User: The target is a glutaredoxin-like protein from Bacillota: MNVQFYSRPNCTLCEDARMMLQLVKEDVELHIEEINIEDNDDIHEKYLLRIPVIESNGVVIQEGRIDYPTLLEAFTS

The starting binder is a nanobody: QLQLVESGGGLVQAGGSLRLSCTASGRTDVMGWFRQGPGKEREFVALINTSKGSTYYADSVKGRFTISRDNAKNTLYLQMNSLKSEDTAVYYCAAYRIDEETGEGITYWGKGTRVTVSS

In silico complex, binder last:
């Protein structure tokens, strides 16, 4: 399953989300494309106030304060 | 409360190698390393799952750094090879633990160990 993970450095919520995605990989084969929003001005503008953002196939799965049980359910149902 | 104790930081010449260690005081679900260089923001380095050992690396360290774990010692390692000056940072051990009753996870942090790569 292909996942886009929008983040930036020094972001506590992003670090938590990365841990949760890593744990989901125990149950689901994930191909994580991590995108640092600071690398592109258009992406930075779109996601700065929303990060961390977890998307798959153009659909936001969760953003901001990520909840592990909800994240796991989204990938396993 | 989970405690993380790092060791192994020091001064090393560019091109050299260094191995960091982090011992956890209890159960973990994910462990990993983050770093903060001089005048920079803290960034992700590598993660490893405690159970299945799946790994995930930042692009800047792939092929040079290896994360591993000794389950018997509850100890996390970071083998750093082909070190560059930009690897100079305080390296932090991190661990993630899910509370099995509530489903909530908490990230715990070590105090850090300093790595300096001289040219």
């Amino acid at each position: 399953m292909n996942v886009q993970f929008y983040s930036r450095p020094n972001c506590t919520l992003c670090e938590d989300a990365r841990m949760m995605l890593q744990l989901v990989k125990e149950d689901v084969e994930l191909h994580i494309e991590e995108i640092n929003i600071e690398d592109n001005d258009d992406i930075h503008e779109k996601y700065l106030l929303r990060i961390p953002v977890i998307e798959s196939n153009g659909v936001v799965i969760q953003e901001g304060r990520i909840d592990y049980p909800t994240l796991l359910e989204a990938f396993t149902s | 409360q989970l405690q993380l104790v790092e060791s192994g930081g020091g001064l090393v010449q560019a091109g050299g190698s260094l191995r960091l260690s982090c011992t956890a005081s209890g159960r973990t679900d994910v462990m990993g390393w983050f770093r903060q260089g001089p005048g920079k923001e803290r960034e992700f380095v590598a993660l490893i799952n405690t159970s299945k050992g799946s790994t995930y690396y930042a692009d800047s360290v792939k092929g040079r750094f290896t994360i591993s774990r000794d389950n018997a010692k509850n100890t996390l390692y970071l083998q750093m090879n082909s070190l560059k000056s930009e690897d100079t940072a305080v390296y932090y051990c991190a661990a993630y633990r899910i509370d099995e009753e509530t489903g909530e996870g908490i990230t715990y942090w070590g105090k850090g160990t300093r790595v300096t790569v001289s040219s």

How does it sit on the target?

Advisor: All structures and outcomes here are computed, not measured, so real binding may differ. Numbering runs sequentially along each chain rather than by an antibody scheme.

The nanobody lies along the target's helical stretch from E15 to D27. Binder V30, L47 and Y96 gather around target M19, while binder N49 and S54 hydrogen-bond to target Q22. At one end, binder E41 and R42 form salt bridges with target R8 and E15. At the other, binder I98 in CDR3 reaches target L23 and Y68. This design is the current lead, and every substitution is in the binder.

User: What does Y56N do as a first step?

Advisor: Y56N is strongly disfavored by the calculation. The tyrosine, at the end of CDR2, rests against target R18 and hydrogen-bonds to target E34. Asparagine may be too short to do either, but the variant has no reliable pose to confirm that.

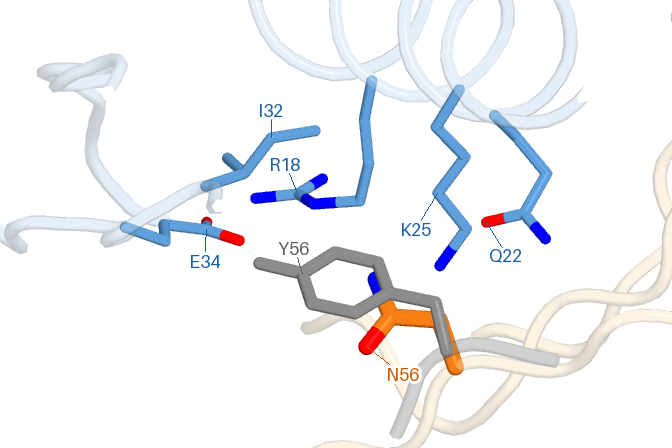
Y56N is shown with target R18, Q22, K25 and E34, with the old side chain gray, the new one orange and target residues blue. These views use one predicted model apiece and draw its polar contacts as dashes; the text follows the consensus of the predictions, so the two can differ.

User: And S51F?

Advisor: S51F comes out far behind the current lead in the prediction. This CDR2 serine only grazes target E26, and with phenylalanine the binder's placement becomes uncertain. A rigid, nonpolar ring is plausibly a poor neighbor for a carboxylate.

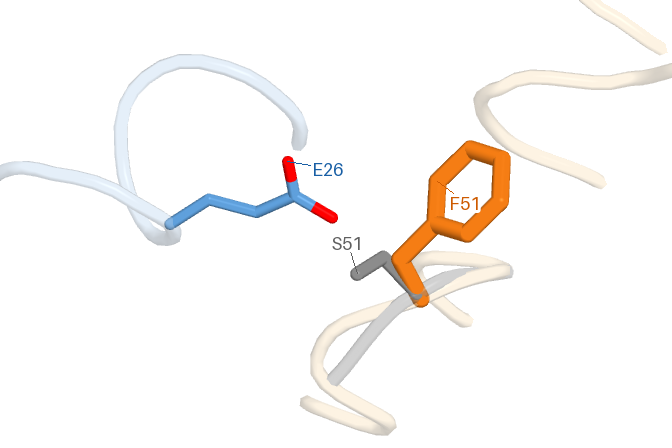
S51F is laid onto the earlier design's pose beside target E26.

User: What about G103D, in CDR3?

Advisor: G103D is predicted to be very damaging. The glycine makes only faint contact with target Y68 and P69, and the variant settles into no clear pose. Aspartate might crowd that spot or restrict a turn that needs glycine's flexibility.

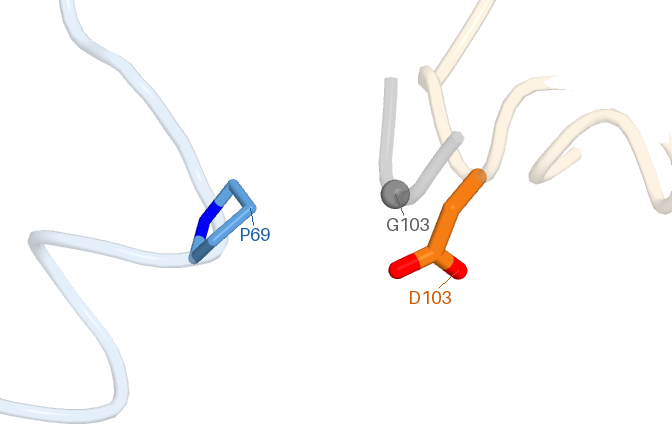
G103D is overlaid on the earlier pose near target P69.

User: How does S51Y fare?

Advisor: With S51Y the modelled interaction gets much weaker. Serine's light touch on target E26 again gives way to an uncertain pose. Adding a hydroxyl brings no rescue, which suggests that the aromatic ring itself is the trouble.

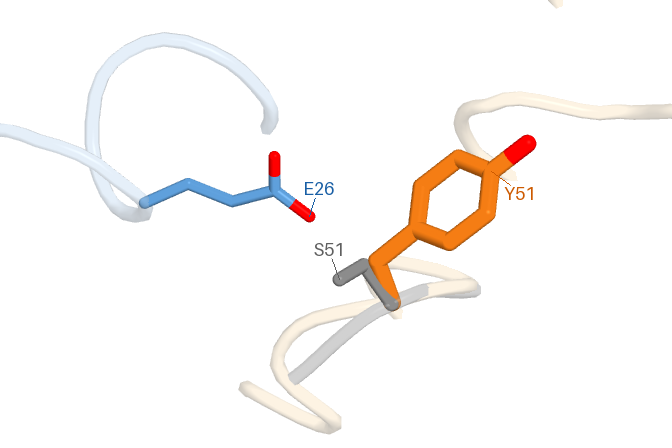
S51Y is placed on the earlier pose next to target E26.

User: What happens with N49T?

Advisor: N49T is disfavored by the calculation. The CDR2 asparagine hydrogen-bonds to both the backbone and side chain of target Q22, and leans on target E26. Threonine, shorter and branched, probably cannot reproduce that arrangement, though its own contacts cannot be read with confidence.

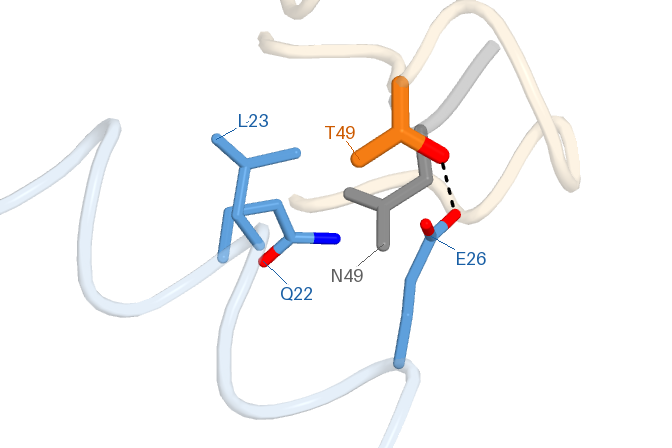
N49T is shown with target Q22, L23 and E26.

User: And V30F/Y56H/G103M together?

Advisor: V30F/Y56H/G103M is predicted to destabilize the complex greatly. It enlarges a valine nestled against target M19, Q22 and L23, replaces the tyrosine meeting target R18 and E34, and adds a side chain near target P69. No dependable pose emerges, and the blame cannot be divided.

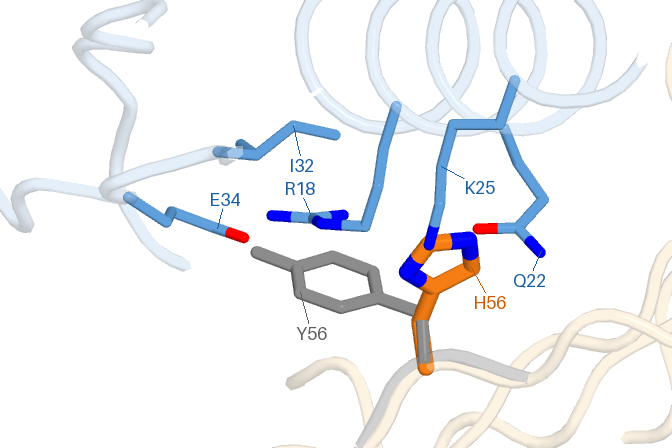
Y56H is laid onto the earlier pose among target R18, Q22, K25 and E34.

User: What does D29F/S51Y/Y56N give?

Advisor: D29F/S51Y/Y56N falls far behind in the prediction, so the starting design remains the current lead. Binder D29 lies against target L23, but the variant cannot be placed well enough to see what phenylalanine does there. S51Y and Y56N were each strongly disfavored alone, so this says little about D29F.

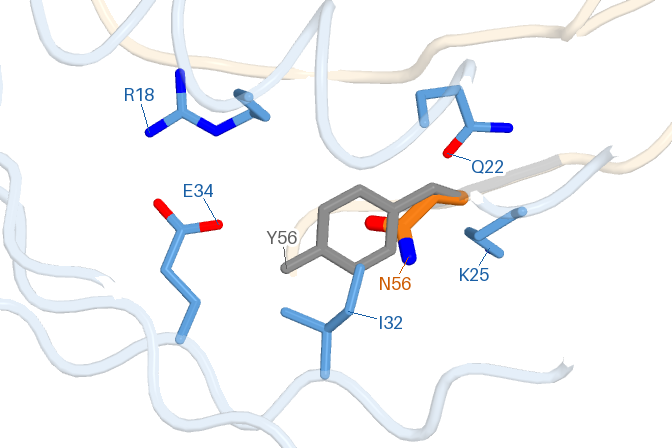
Y56N is superposed on the earlier pose near target R18, Q22, K25 and E34.

User: What about E101D?

Advisor: E101D is predicted to be tolerated, with essentially no change, and is not carried forward. Neither acid holds a lasting contact with the target, so shortening this CDR3 side chain presumably matters little.

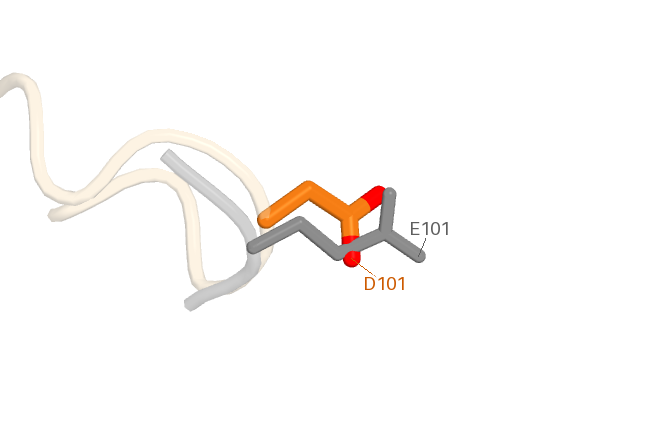
E101D is shown with no target residue close enough to draw.

User: How does S51R/Y56T/Y96F compare?

Advisor: S51R/Y56T/Y96F comes out ahead in the prediction and becomes the current lead. Where serine hardly reached the target, R51 forms salt bridges with target E26 and D27, a long, positive side chain suiting the helix's acidic end. T56 trades tyrosine's contacts with target R18 and E34 for hydrogen bonds to target Q22 and K25. F96 keeps the ring against target M19, M20 and L23 and adds target D16.

Elsewhere, the backbones of binder K52 and G53 gain hydrogen bonds to target E26. Binder E41 loses its salt bridge to target R8 and swaps packing for a hydrogen bond at target N10, which loses its backbone bond to binder R42. No single substitution can take the credit, but tyrosine at 56 is evidently replaceable in this company.

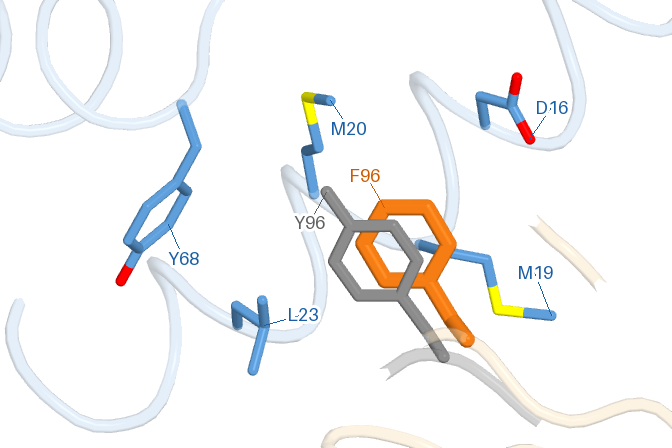
Y96F is shown with target D16, M19, M20, L23 and Y68.

User: From there, what does N49Q/F96L/E101D do?

Advisor: The calculation strongly disfavors N49Q/F96L/E101D, and finds no trustworthy pose. Glutamine may push the amide out of register with target Q22, and leucine may cover target M19, M20 and L23 less fully than the ring. E101D was neutral earlier, so suspicion falls on the other two, which this step cannot separate.

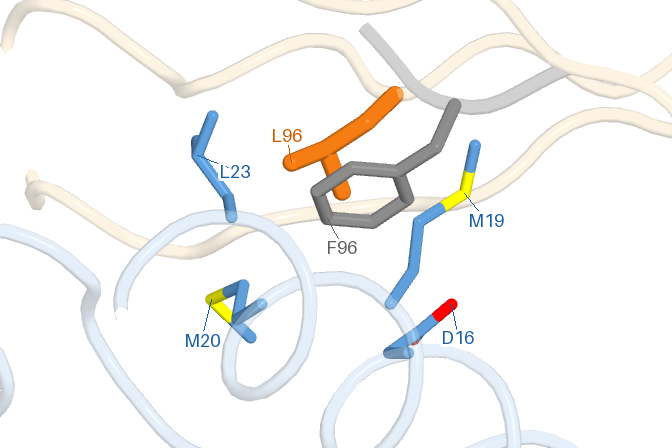
F96L is shown facing target D16, M19, M20 and L23.

User: And E100Y?

Advisor: E100Y is predicted to stabilize the complex and joins the current lead. The glutamate had no consistent partner, whereas tyrosine lies against target Y68. This aromatic contact apparently outweighs two losses: binder D29's contact with target L23 and binder E41's hydrogen bond to target N10.

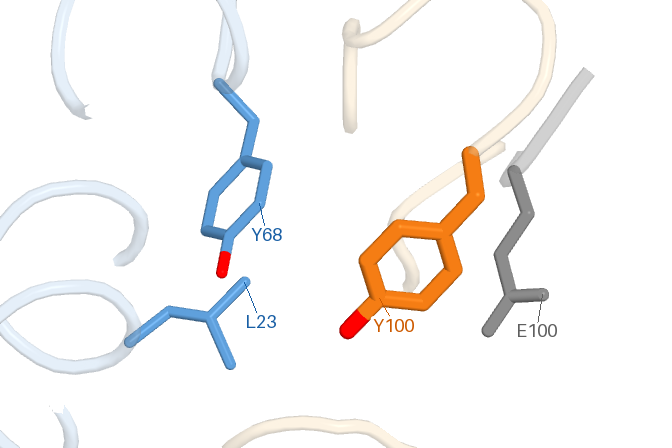
E100Y is shown with target L23 and Y68.

User: What does E104Y do?

Advisor: With E104Y the modelled interaction gets stronger, so it is kept too. Glutamate merely brushed target M20, while tyrosine spreads across the target loop of R65, I66 and D67. The broad ring probably helps by burying more surface, even though binder R51 gives up its salt bridge to target E26.

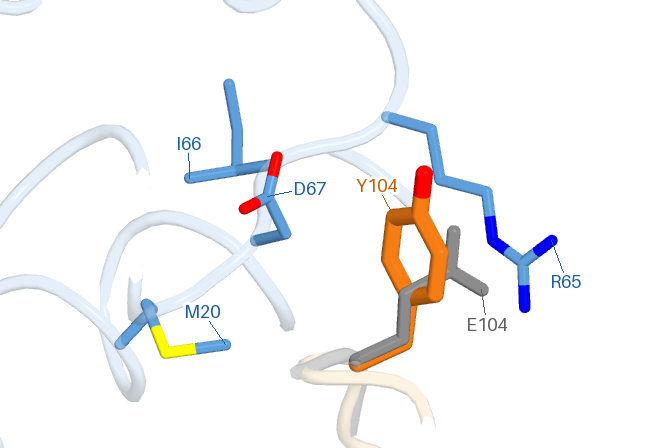
E104Y is shown with target M20, R65, I66 and D67.

User: How about T107A?

Advisor: T107A is predicted to be damaging and is dropped. Threonine, late in CDR3, hydrogen-bonds to target D16 through both backbone and side chain, and touches target M19. Alanine scarcely reaches that aspartate, so the missing hydroxyl is a likely cause. Target M19 also gains contact with binder W109 but loses binder V30.

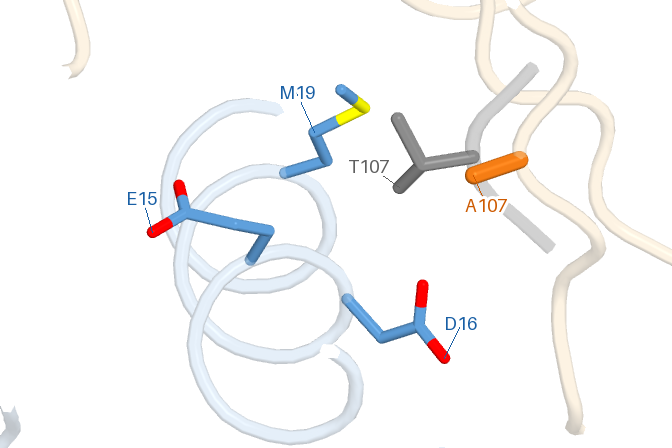
T107A is shown beside target E15, D16 and M19.

User: What is the result of N49H?

Advisor: N49H lands far behind the current lead in the prediction. Histidine sits against target L23 and E26 but makes neither of asparagine's hydrogen bonds to target Q22. The disturbance seems to spread along CDR2: binder R51 loses its salt bridge to target D27, and binder K52 and G53 lose their backbone bonds to target E26.

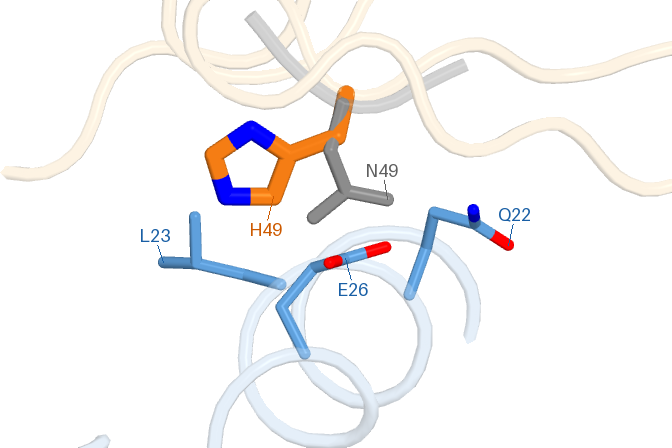
N49H is shown near target Q22, L23 and E26.

User: And K52H?

Advisor: K52H weakens the modelled interaction and is not kept. Histidine retains lysine's packing and backbone hydrogen bond with target E26, so its own contacts do not explain the result. Its neighbors may: binder G53 and S54 lose backbone bonds to target E26, and S54 also loses one to target Q22, although binder R51 regains its bridge to target E26.

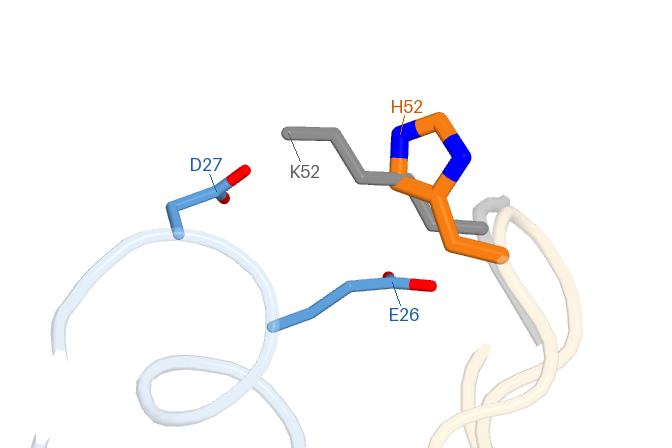
K52H is shown with target E26 and D27.

User: What does N49W do?

Advisor: N49W is disfavored by the calculation, leaving the current lead unchanged. Tryptophan still contacts target Q22 and E26 and bonds to that glutamine's backbone, but no longer to its side chain. Elsewhere, binder V30, F34 and E41 lose contacts while D29, R51 and F96 gain some. Keeping the backbone bond may be why it suffers less than the smaller histidine.

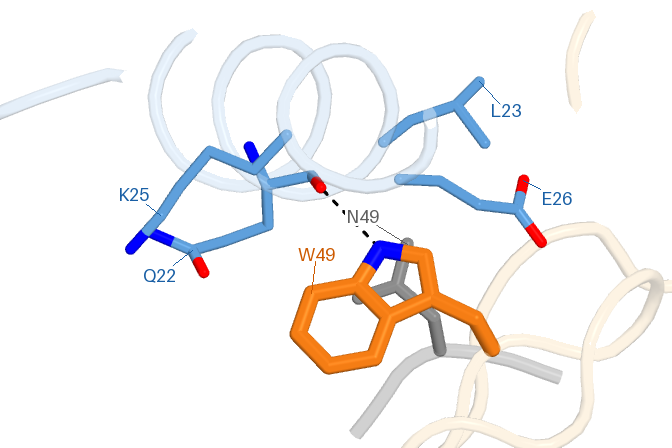
N49W is shown among target Q22, L23, K25 and E26.

User: Which design is best overall?

Advisor: The one carrying S51R/Y56T/Y96F/E100Y/E104Y comes out far ahead of the start in the prediction, with a confidently modelled interface: QLQLVESGGGLVQAGGSLRLSCTASGRTDVMGWFRQGPGKEREFVALINTRKGSTTYADSVKGRFTISRDNAKNTLYLQMNSLKSEDTAVYYCAAFRIDYETGYGITYWGKGTRVTVSS

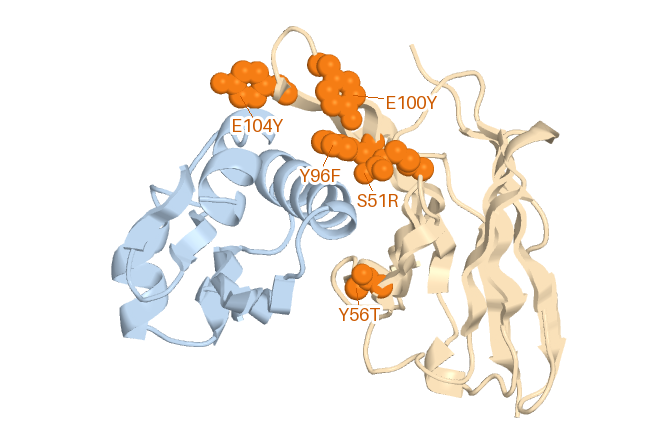
The whole final complex is shown with the target pale blue, the binder pale orange and side chains that differ from the start as orange spheres.

User: So what does this target want from a binder?

Advisor: The predictions favor nonpolar cover for target M19, M20 and L23, supplied by binder V30, F34, L47, F96 and I98, with polar anchors on either side. Binder N49 offers a short amide to target Q22, and binder T107 a hydroxyl to target D16. The binder backbone from K52 to S54 holds target E26. Positive R51 by target D27 and small, polar T56 by target Q22 and K25 are favored as a set with F96. Tyrosines at binder 100 and 104 each help, extending the interface over target R65 to Y68.

The predictions argue against aromatic rings at binder 51, histidine at 52, asparagine at 56, aspartate at 103 and alanine at 107, and against every replacement tried for N49.